Engineer: The target is a KOW domain-containing protein from Halalkalibacter, possibly just one domain of it, and the binder is a nanobody. Both are numbered sequentially along the chain.

Target sequence: MSDVAEKPEINIQIDDRVEVTKGEYKGEKATVINVYNNTIAVNFDAITQQDGSNLRTVVKHDSYKKITG

Starting nanobody: QVQLQESGGGLVQPGGSLRLSCAASGSISSYFEMGWYRQAPGKQREQVATITRRGRTKYADSVKGRFTISRDNAKNTVYLQMNSLKPEDTAVYYCNAADAYNLGPGSDSWGQGTQVTVSS

Co-folded model of the target and the binder:
Amino acid sequence: MSDVAEKPEINIQIDDRVEVTKGEYKGEKATVINVYNNTIAVNFDAITQQDGSNLRTVVKHDSYKKITG
Amino acid sequence: QVQLQESGGGLVQPGGSLRLSCAASGSISSYFEMGWYRQAPGKQREQVATITRRGRTKYADSVKGRFTISRDNAKNTVYLQMNSLKPEDTAVYYCNAADAYNLGPGSDSWGQGTQVTVSS
């Protein structure tokens, strides 16, 4: 949009793709599971848990960017 | 808590095809992701294919172009079409449902598995 928001907020919804931009998982790509007031829940592409499923965690809204793919 | 039942496994020759089915005891449309995983003897369980509730799919590199995951929400069933099977595909295949709301370890639903054996 031509009007600048107070920060470059990405509209985010369930099943969107994101890349983490801060913290332990910086650079990791994930799929949005849920959107909360202060965070999103994400499912990582490349980080697995012991049972073989992908790692899931929460990420603050200032710590990711929306991506394609 | 949905219960998952796999079927369609068996013995097949290299180059053959199998279609696995995973029947759920209830609606699968609310789960974030359904998936197929496999575990060969002595190996870690690995993700084979997943499909999100909006239909986004992901495949392990070793199966891309050969396997296709699909879902039928009306039948609460997930499928894995496996073509061009190789001996390395031999494993127990497990269906998985990932809860959108409970993120902790052990929150997923798992089937009991179906054996796939690819051998001459």
């Amino acid at each position: 949009m031509s009007d600048v928001a107070e920060k470059p907020e990405i509209n985010i919804q369930i099943d969107d793709r994101v890349e983490v931009t801060k913290g332990e998982y910086k650079g990791e790509k994930a799929t949005v599971i849920n959107v909360y007031n202060n965070t999103i829940a994400v499912n990582f592409d490349a980080i697995t848990q012991q049972d073989g499923s992908n790692l899931r965690t929460v990420v603050k809204h200032d710590s990711y960017k929306k991506i394609t793919g | 808590q949905v219960q998952l039942q796999e079927s369609g496994g068996g013995l097949v020759q290299p180059g053959g095809s199998l279609r696995l089915s995973c029947a759920a005891s209830g609606s699968i449309s609310s789960y974030f992701e359904m998936g197929w995983y496999r575990q060969a003897p002595g190996k870690q369980r690995e993700q084979v294919a997943t499909i999100t509730r909006r239909g986004r799919t992901k495949y392990a590199d070793s199966v891309k172009g050969r396997f296709t995951i699909s879902r039928d929400n009306a039948k609460n069933t997930v499928y894995l079409q496996m073509n061009s099977l190789k001996p390395e595909d031999t494993a127990v295949y497990y269906c998985n449902a990932a809860d959108a709301y409970n993120l902790g370890p052990g929150s997923d639903s798992w089937g009991q598995g179906t054996q796939v054996t690819v051998s001459s």

Where is the site?

Analyst: It spans target strands carrying D15, T31, I33, N34, N43 and R56, plus nearby loops, including the stretch from Q49 to N54. The nanobody's CDR2 lies by D15, CDR1 by I33, and CDR3 by N34 and R56. All structures and binding effects here come from computation, not measurement.

Engineer: What does F32H/S107Q do to the binder?

Analyst: Predicted binding is reduced. In CDR1, F32 rests against target T31, I33 and N43, whereas the more polar histidine keeps only I33. In CDR3, glutamine loses the hydrogen bond from S107 to target R56. Either loss could matter.

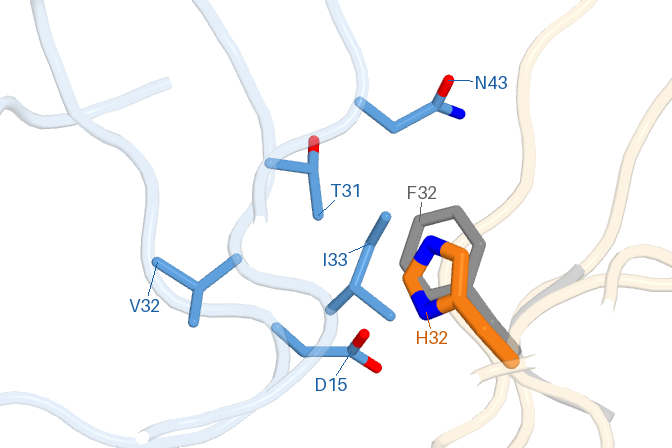
F32H is shown with target T31, I33 and N43, with the old side chain gray, the new one orange and target residues blue. These views use one predicted model apiece and draw its polar contacts as dashes; some don't hold up in repeat predictions, and the text doesn't count them.

Engineer: And Y101Q/D108E, both in CDR3?

Analyst: The modelled interaction gets weaker. Glutamine gives up the tyrosine's contact with target N34. E108 keeps the salt bridge to target R56 and adds a hydrogen bond to target S53, but binder K58 loses its salt bridge to target D45.

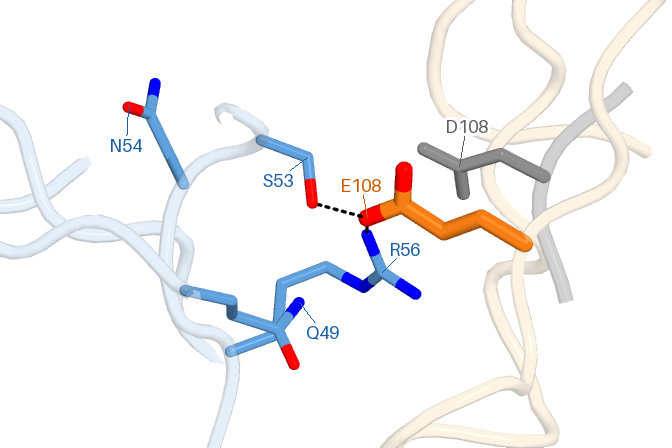
D108E is shown with target Q49, S53, N54 and R56.

Engineer: What about E33Q/N102D?

Analyst: Predicted binding is improved, making this the working design. Binder residue 33 only grazes target N43, before and after. D102 comes into light contact with target R56, and framework Q47 gains a hydrogen bond to target N54. A negative charge near that arginine may help, though neither replacement is tested alone.

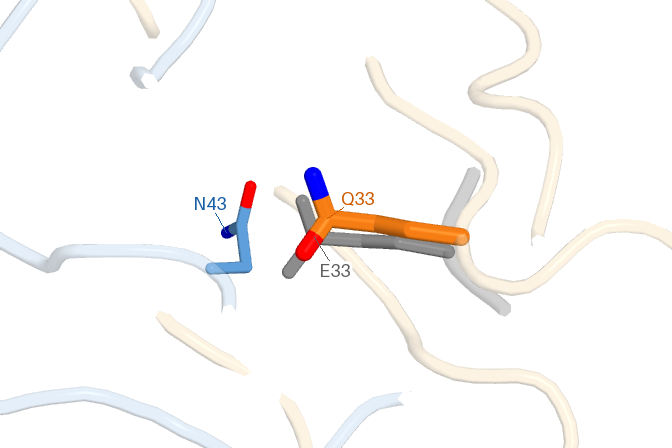
E33Q is shown beside target N43.

Engineer: Suppose we add G55R/Y101W/G104Y.

Analyst: That is predicted to be deleterious. The binder's glycines brush target D15 and Q49, but their bulky replacements find no lasting partner. Tryptophan skims target N34 and Y36, as tyrosine does. Packing against target I14, R17 and T57 is lost elsewhere, so the bulk may unsettle the loops.

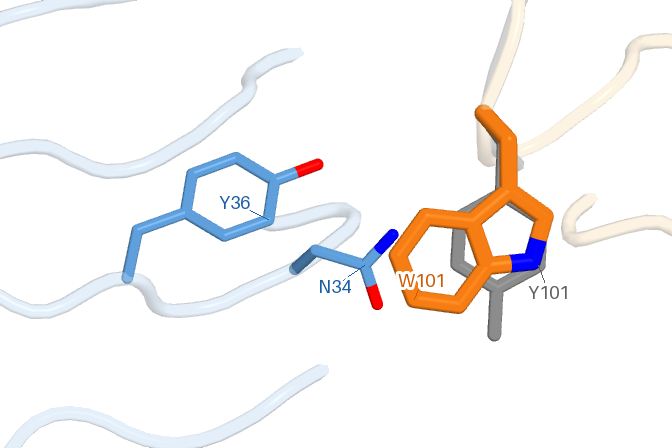
Y101W is shown with target N34 and Y36.

Engineer: How does T52Y/D108E fare?

Analyst: Predicted binding is sharply reduced. In CDR2, T52 hydrogen-bonds to target D15; tyrosine instead lies on target T31 and I33 and bonds to N43. E108 retains the salt bridge to target R56. Binder Q47 and R53 lose hydrogen bonds, but framework Y37 gains bonding to target N54, so the contacts hardly explain so large a drop.

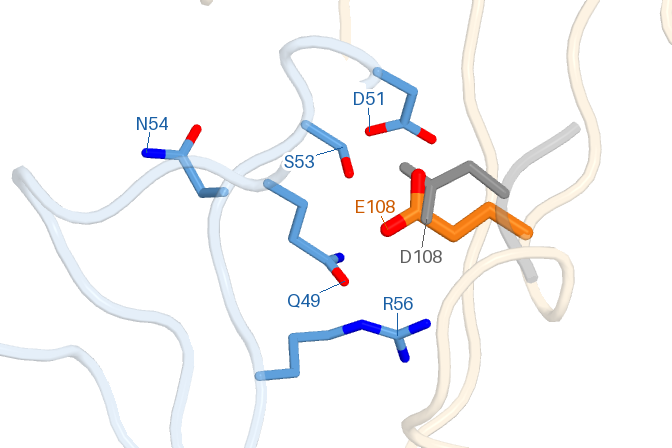
D108E is shown with target Q49, D51, S53, N54 and R56.

Engineer: And D99N/D108E?

Analyst: The modelled interaction gets much weaker, and no reliable binding arrangement emerges. In the working design, binder D99 lightly touches target R56 and D108 forms a salt bridge with it. Removing one charge while lengthening the other side chain may disturb that arrangement.

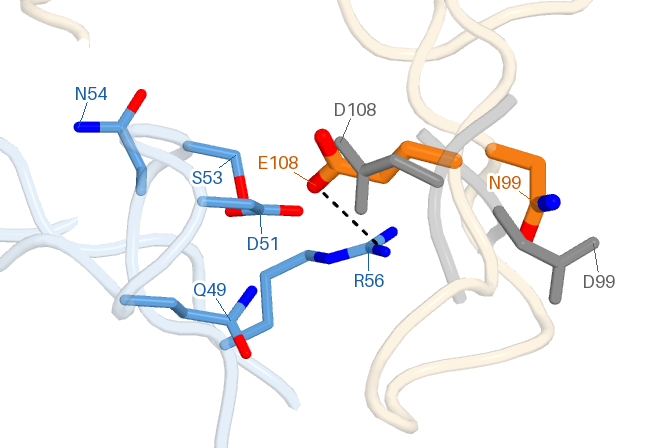
D99N and D108E are shown with target D51, S53 and R56.

Engineer: What happens with F32M/Y101N?

Analyst: The pair is predicted to be strongly deleterious, leaving the nanobody's placement uncertain. It removes the binder ring covering target T31, I33 and N43, and the one skimming target N34 and Y36. Flexible methionine and small, polar asparagine may be poor substitutes for those surfaces.

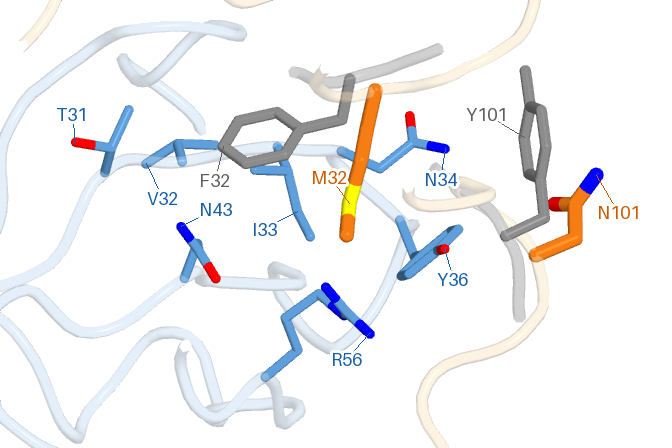
F32M and Y101N are shown with target T31, I33, N34, Y36 and N43.

Engineer: What about L103Y/G104D/D108S in CDR3?

Analyst: Predicted binding is greatly reduced, with no dependable model of the complex. Binder L103 normally nestles against target R56 and T57, and G104 brushes target Q49. Serine cannot preserve the salt bridge from D108 to target R56, a plausible cost, though the other replacements may contribute.

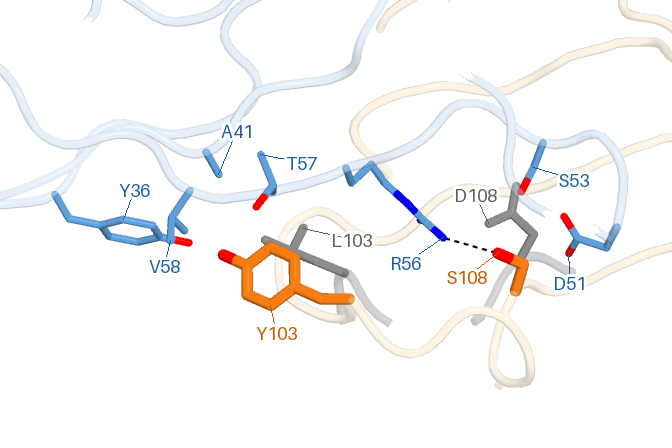
L103Y and D108S are shown with target D51, S53, R56 and T57.

Engineer: And Y101R/D102T?

Analyst: The modelled interaction weakens. R101 grazes target N34 but no longer Y36, while T102 makes a backbone hydrogen bond to target R56. Binder T52 loses its hold on target D15, and R53 its bond to target N34. Making the loop more positive near a target arginine may also hurt.

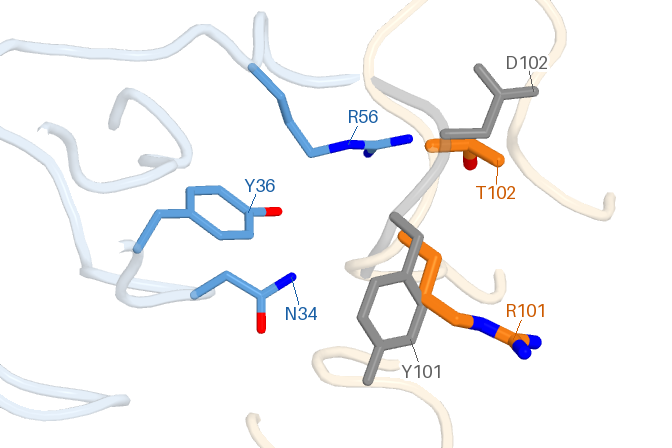
Y101R and D102T are shown with target N34, Y36 and R56.

Engineer: What does Q33Y/D108H give?

Analyst: Reduced predicted binding. Binder Y33 turns a glancing contact with target N43 into packing and a hydrogen bond, although F32 loses touch with that residue. H108 bonds to target S53 and leans on target R56, but the salt bridge is gone. The new contacts may not repay that loss.

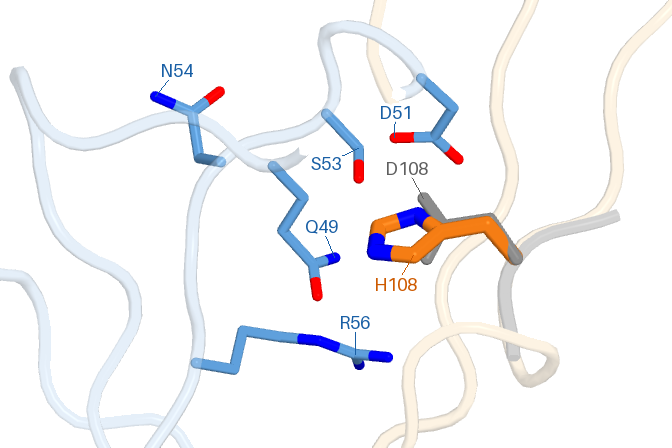
D108H is shown with target Q49, D51, S53, N54 and R56.

Engineer: How about T52Y/G104R/D108E?

Analyst: Predicted binding is greatly improved, and this becomes the working design. Binder Y52 leaves target D15 to cover T31, I33 and N43, taking over ground from binder F32. Both Y52 and Q33 hydrogen-bond to target N43. The longer E108 bonds to target Q49 and S53 while keeping its salt bridge to R56.

Only G104R separates this from T52Y/D108E, so it makes the difference in this background. Yet R104 merely grazes target R56, and its direct contacts do not explain the gain. It might act through the shape of CDR3.

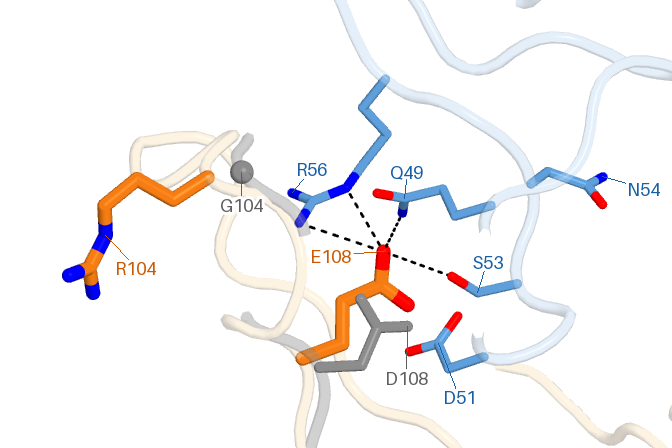
G104R and D108E are shown with target Q49, D51, S53 and R56.

Engineer: From there, what does Y52R/R54S do?

Analyst: The modelled interaction becomes far weaker. Binder R52 contacts target T31 but abandons I33 and N43. Binder R54 bonds to target Q13 and D15 and lies against I14, whereas short serine only brushes D15. Both positions probably lose useful surface.

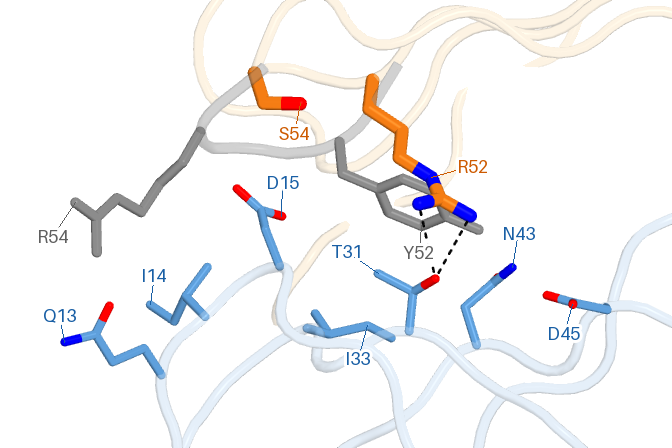
Y52R and R54S are shown with target Q13, I14, D15, T31, I33 and N43.

Engineer: And R53H/R56D, also in CDR2?

Analyst: They are predicted to be highly deleterious, and no convincing complex forms. Binder R53 ordinarily hydrogen-bonds to target D15, I33 and N34, while binder R56 lies along target D15 and R17. Histidine has less reach, and aspartate could bring a like charge close to target D15.

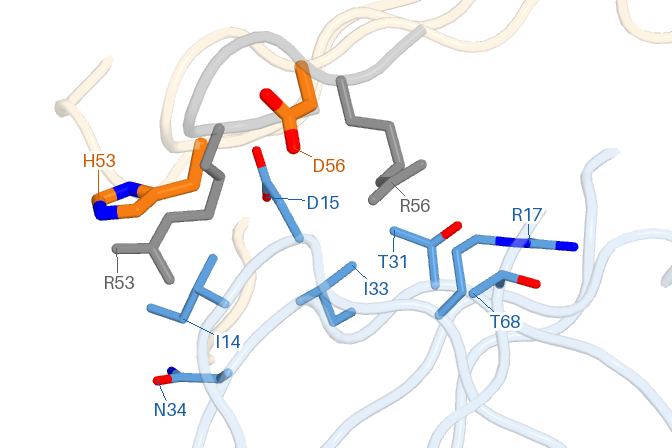
Binder replacements R53H and R56D are shown with target I14, D15, R17, I33 and N34.

Engineer: What about G55S/R56Y?

Analyst: Predicted binding is reduced by a wide margin. Binder G55 and R56 both lose backbone hydrogen bonds to target D15. Serine instead meets target Q50, and tyrosine meets target Q49 and L55, suggesting that CDR2 has left its usual place.

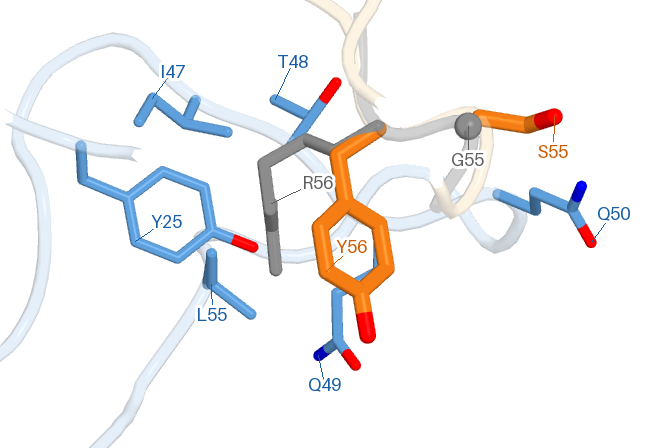
G55S and R56Y are shown with target Q49, Q50 and L55, the old binder overlaid on the new pose.

Engineer: How does D99N/Y101L fare?

Analyst: The modelled interaction gets stronger, so both replacements join the working design. N99 keeps the aspartate's backbone hydrogen bond to target R56, which needs no side-chain charge. L101 touches target N34 and Y36 only lightly, while neighbouring A100 now settles against target I33. That packing may help, but the contact changes are modest and credit cannot be divided.

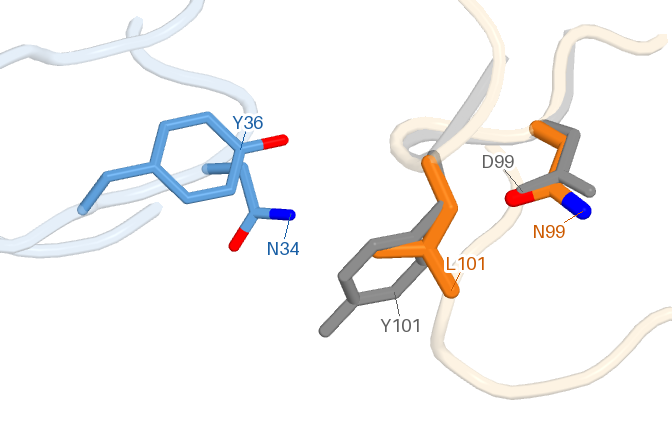
D99N and Y101L are shown with target N34 and Y36.

Engineer: What does R54K/R56P do?

Analyst: Predicted binding is heavily reduced, and the nanobody docks differently. Both binder arginines give up target D15; lysine ends up grazing target E24, and proline sits against target L55. Lysine preserves charge but offers less hydrogen bonding, and proline has no backbone NH, so either could disrupt CDR2's attachment.

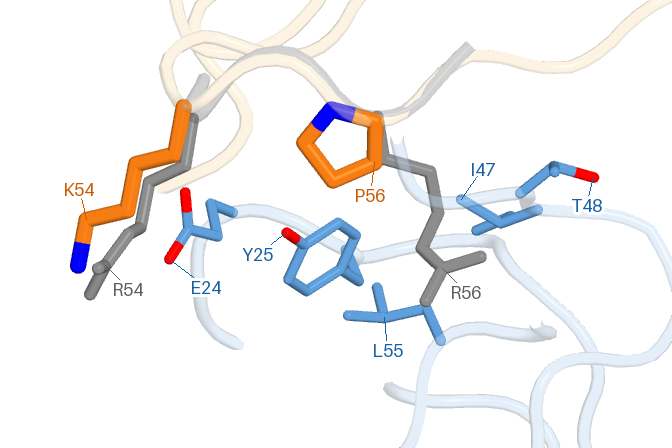
R54K and R56P are shown with target E24 and L55, the old binder overlaid on the new pose.

Engineer: And Y52I/E108K?

Analyst: This is predicted to be severely deleterious, with no trustworthy binding position. Isoleucine cannot supply the hydrogen bond from binder Y52 to target N43, and lysine reverses the charge that pairs with target R56. Both are plausible causes.

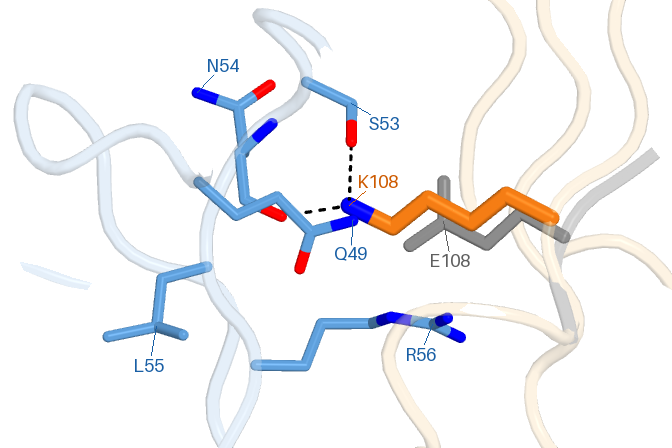
E108K is shown with target Q49, S53, N54 and R56.

Engineer: Which design is best overall?

Analyst: The one carrying E33Q/T52Y/D99N/Y101L/N102D/G104R/D108E. Its predicted binding is greatly improved over the start, and its interface is modelled with confidence.

Final nanobody: QVQLQESGGGLVQPGGSLRLSCAASGSISSYFQMGWYRQAPGKQREQVATIYRRGRTKYADSVKGRFTISRDNAKNTVYLQMNSLKPEDTAVYYCNAANALDLRPGSESWGQGTQVTVSS

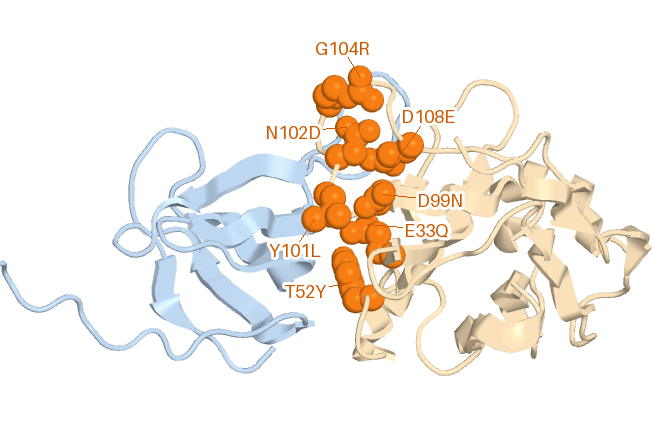
The final complex has the target in pale blue, the binder in pale orange and side chains that differ from the start as orange spheres.

Engineer: So what does this target want from a binder?

Analyst: The predictions favor a CDR2 that holds target D15 through backbone hydrogen bonds, with long arginines at binder 53, 54 and 56 and glycine at 55. Target T31, I33 and N43 suit an aromatic ring that can also hydrogen-bond, supplied by binder Y52 with Q33 alongside. Target R56 suits an acid at binder 108, with L103 packed against it and backbone bonds from 99 and 102. Framework Y37 and W110 cover the target loop from D51 to N54.

Context matters, since Y52 and E108 are favored together only with R104 present. At binder 101, the best design has a medium-sized hydrophobic residue, while designs with glutamine, asparagine, arginine or tryptophan fare worse. The predictions argue against replacing the CDR2 arginines or removing the negative charge at 108, though all these preferences come from combined replacements.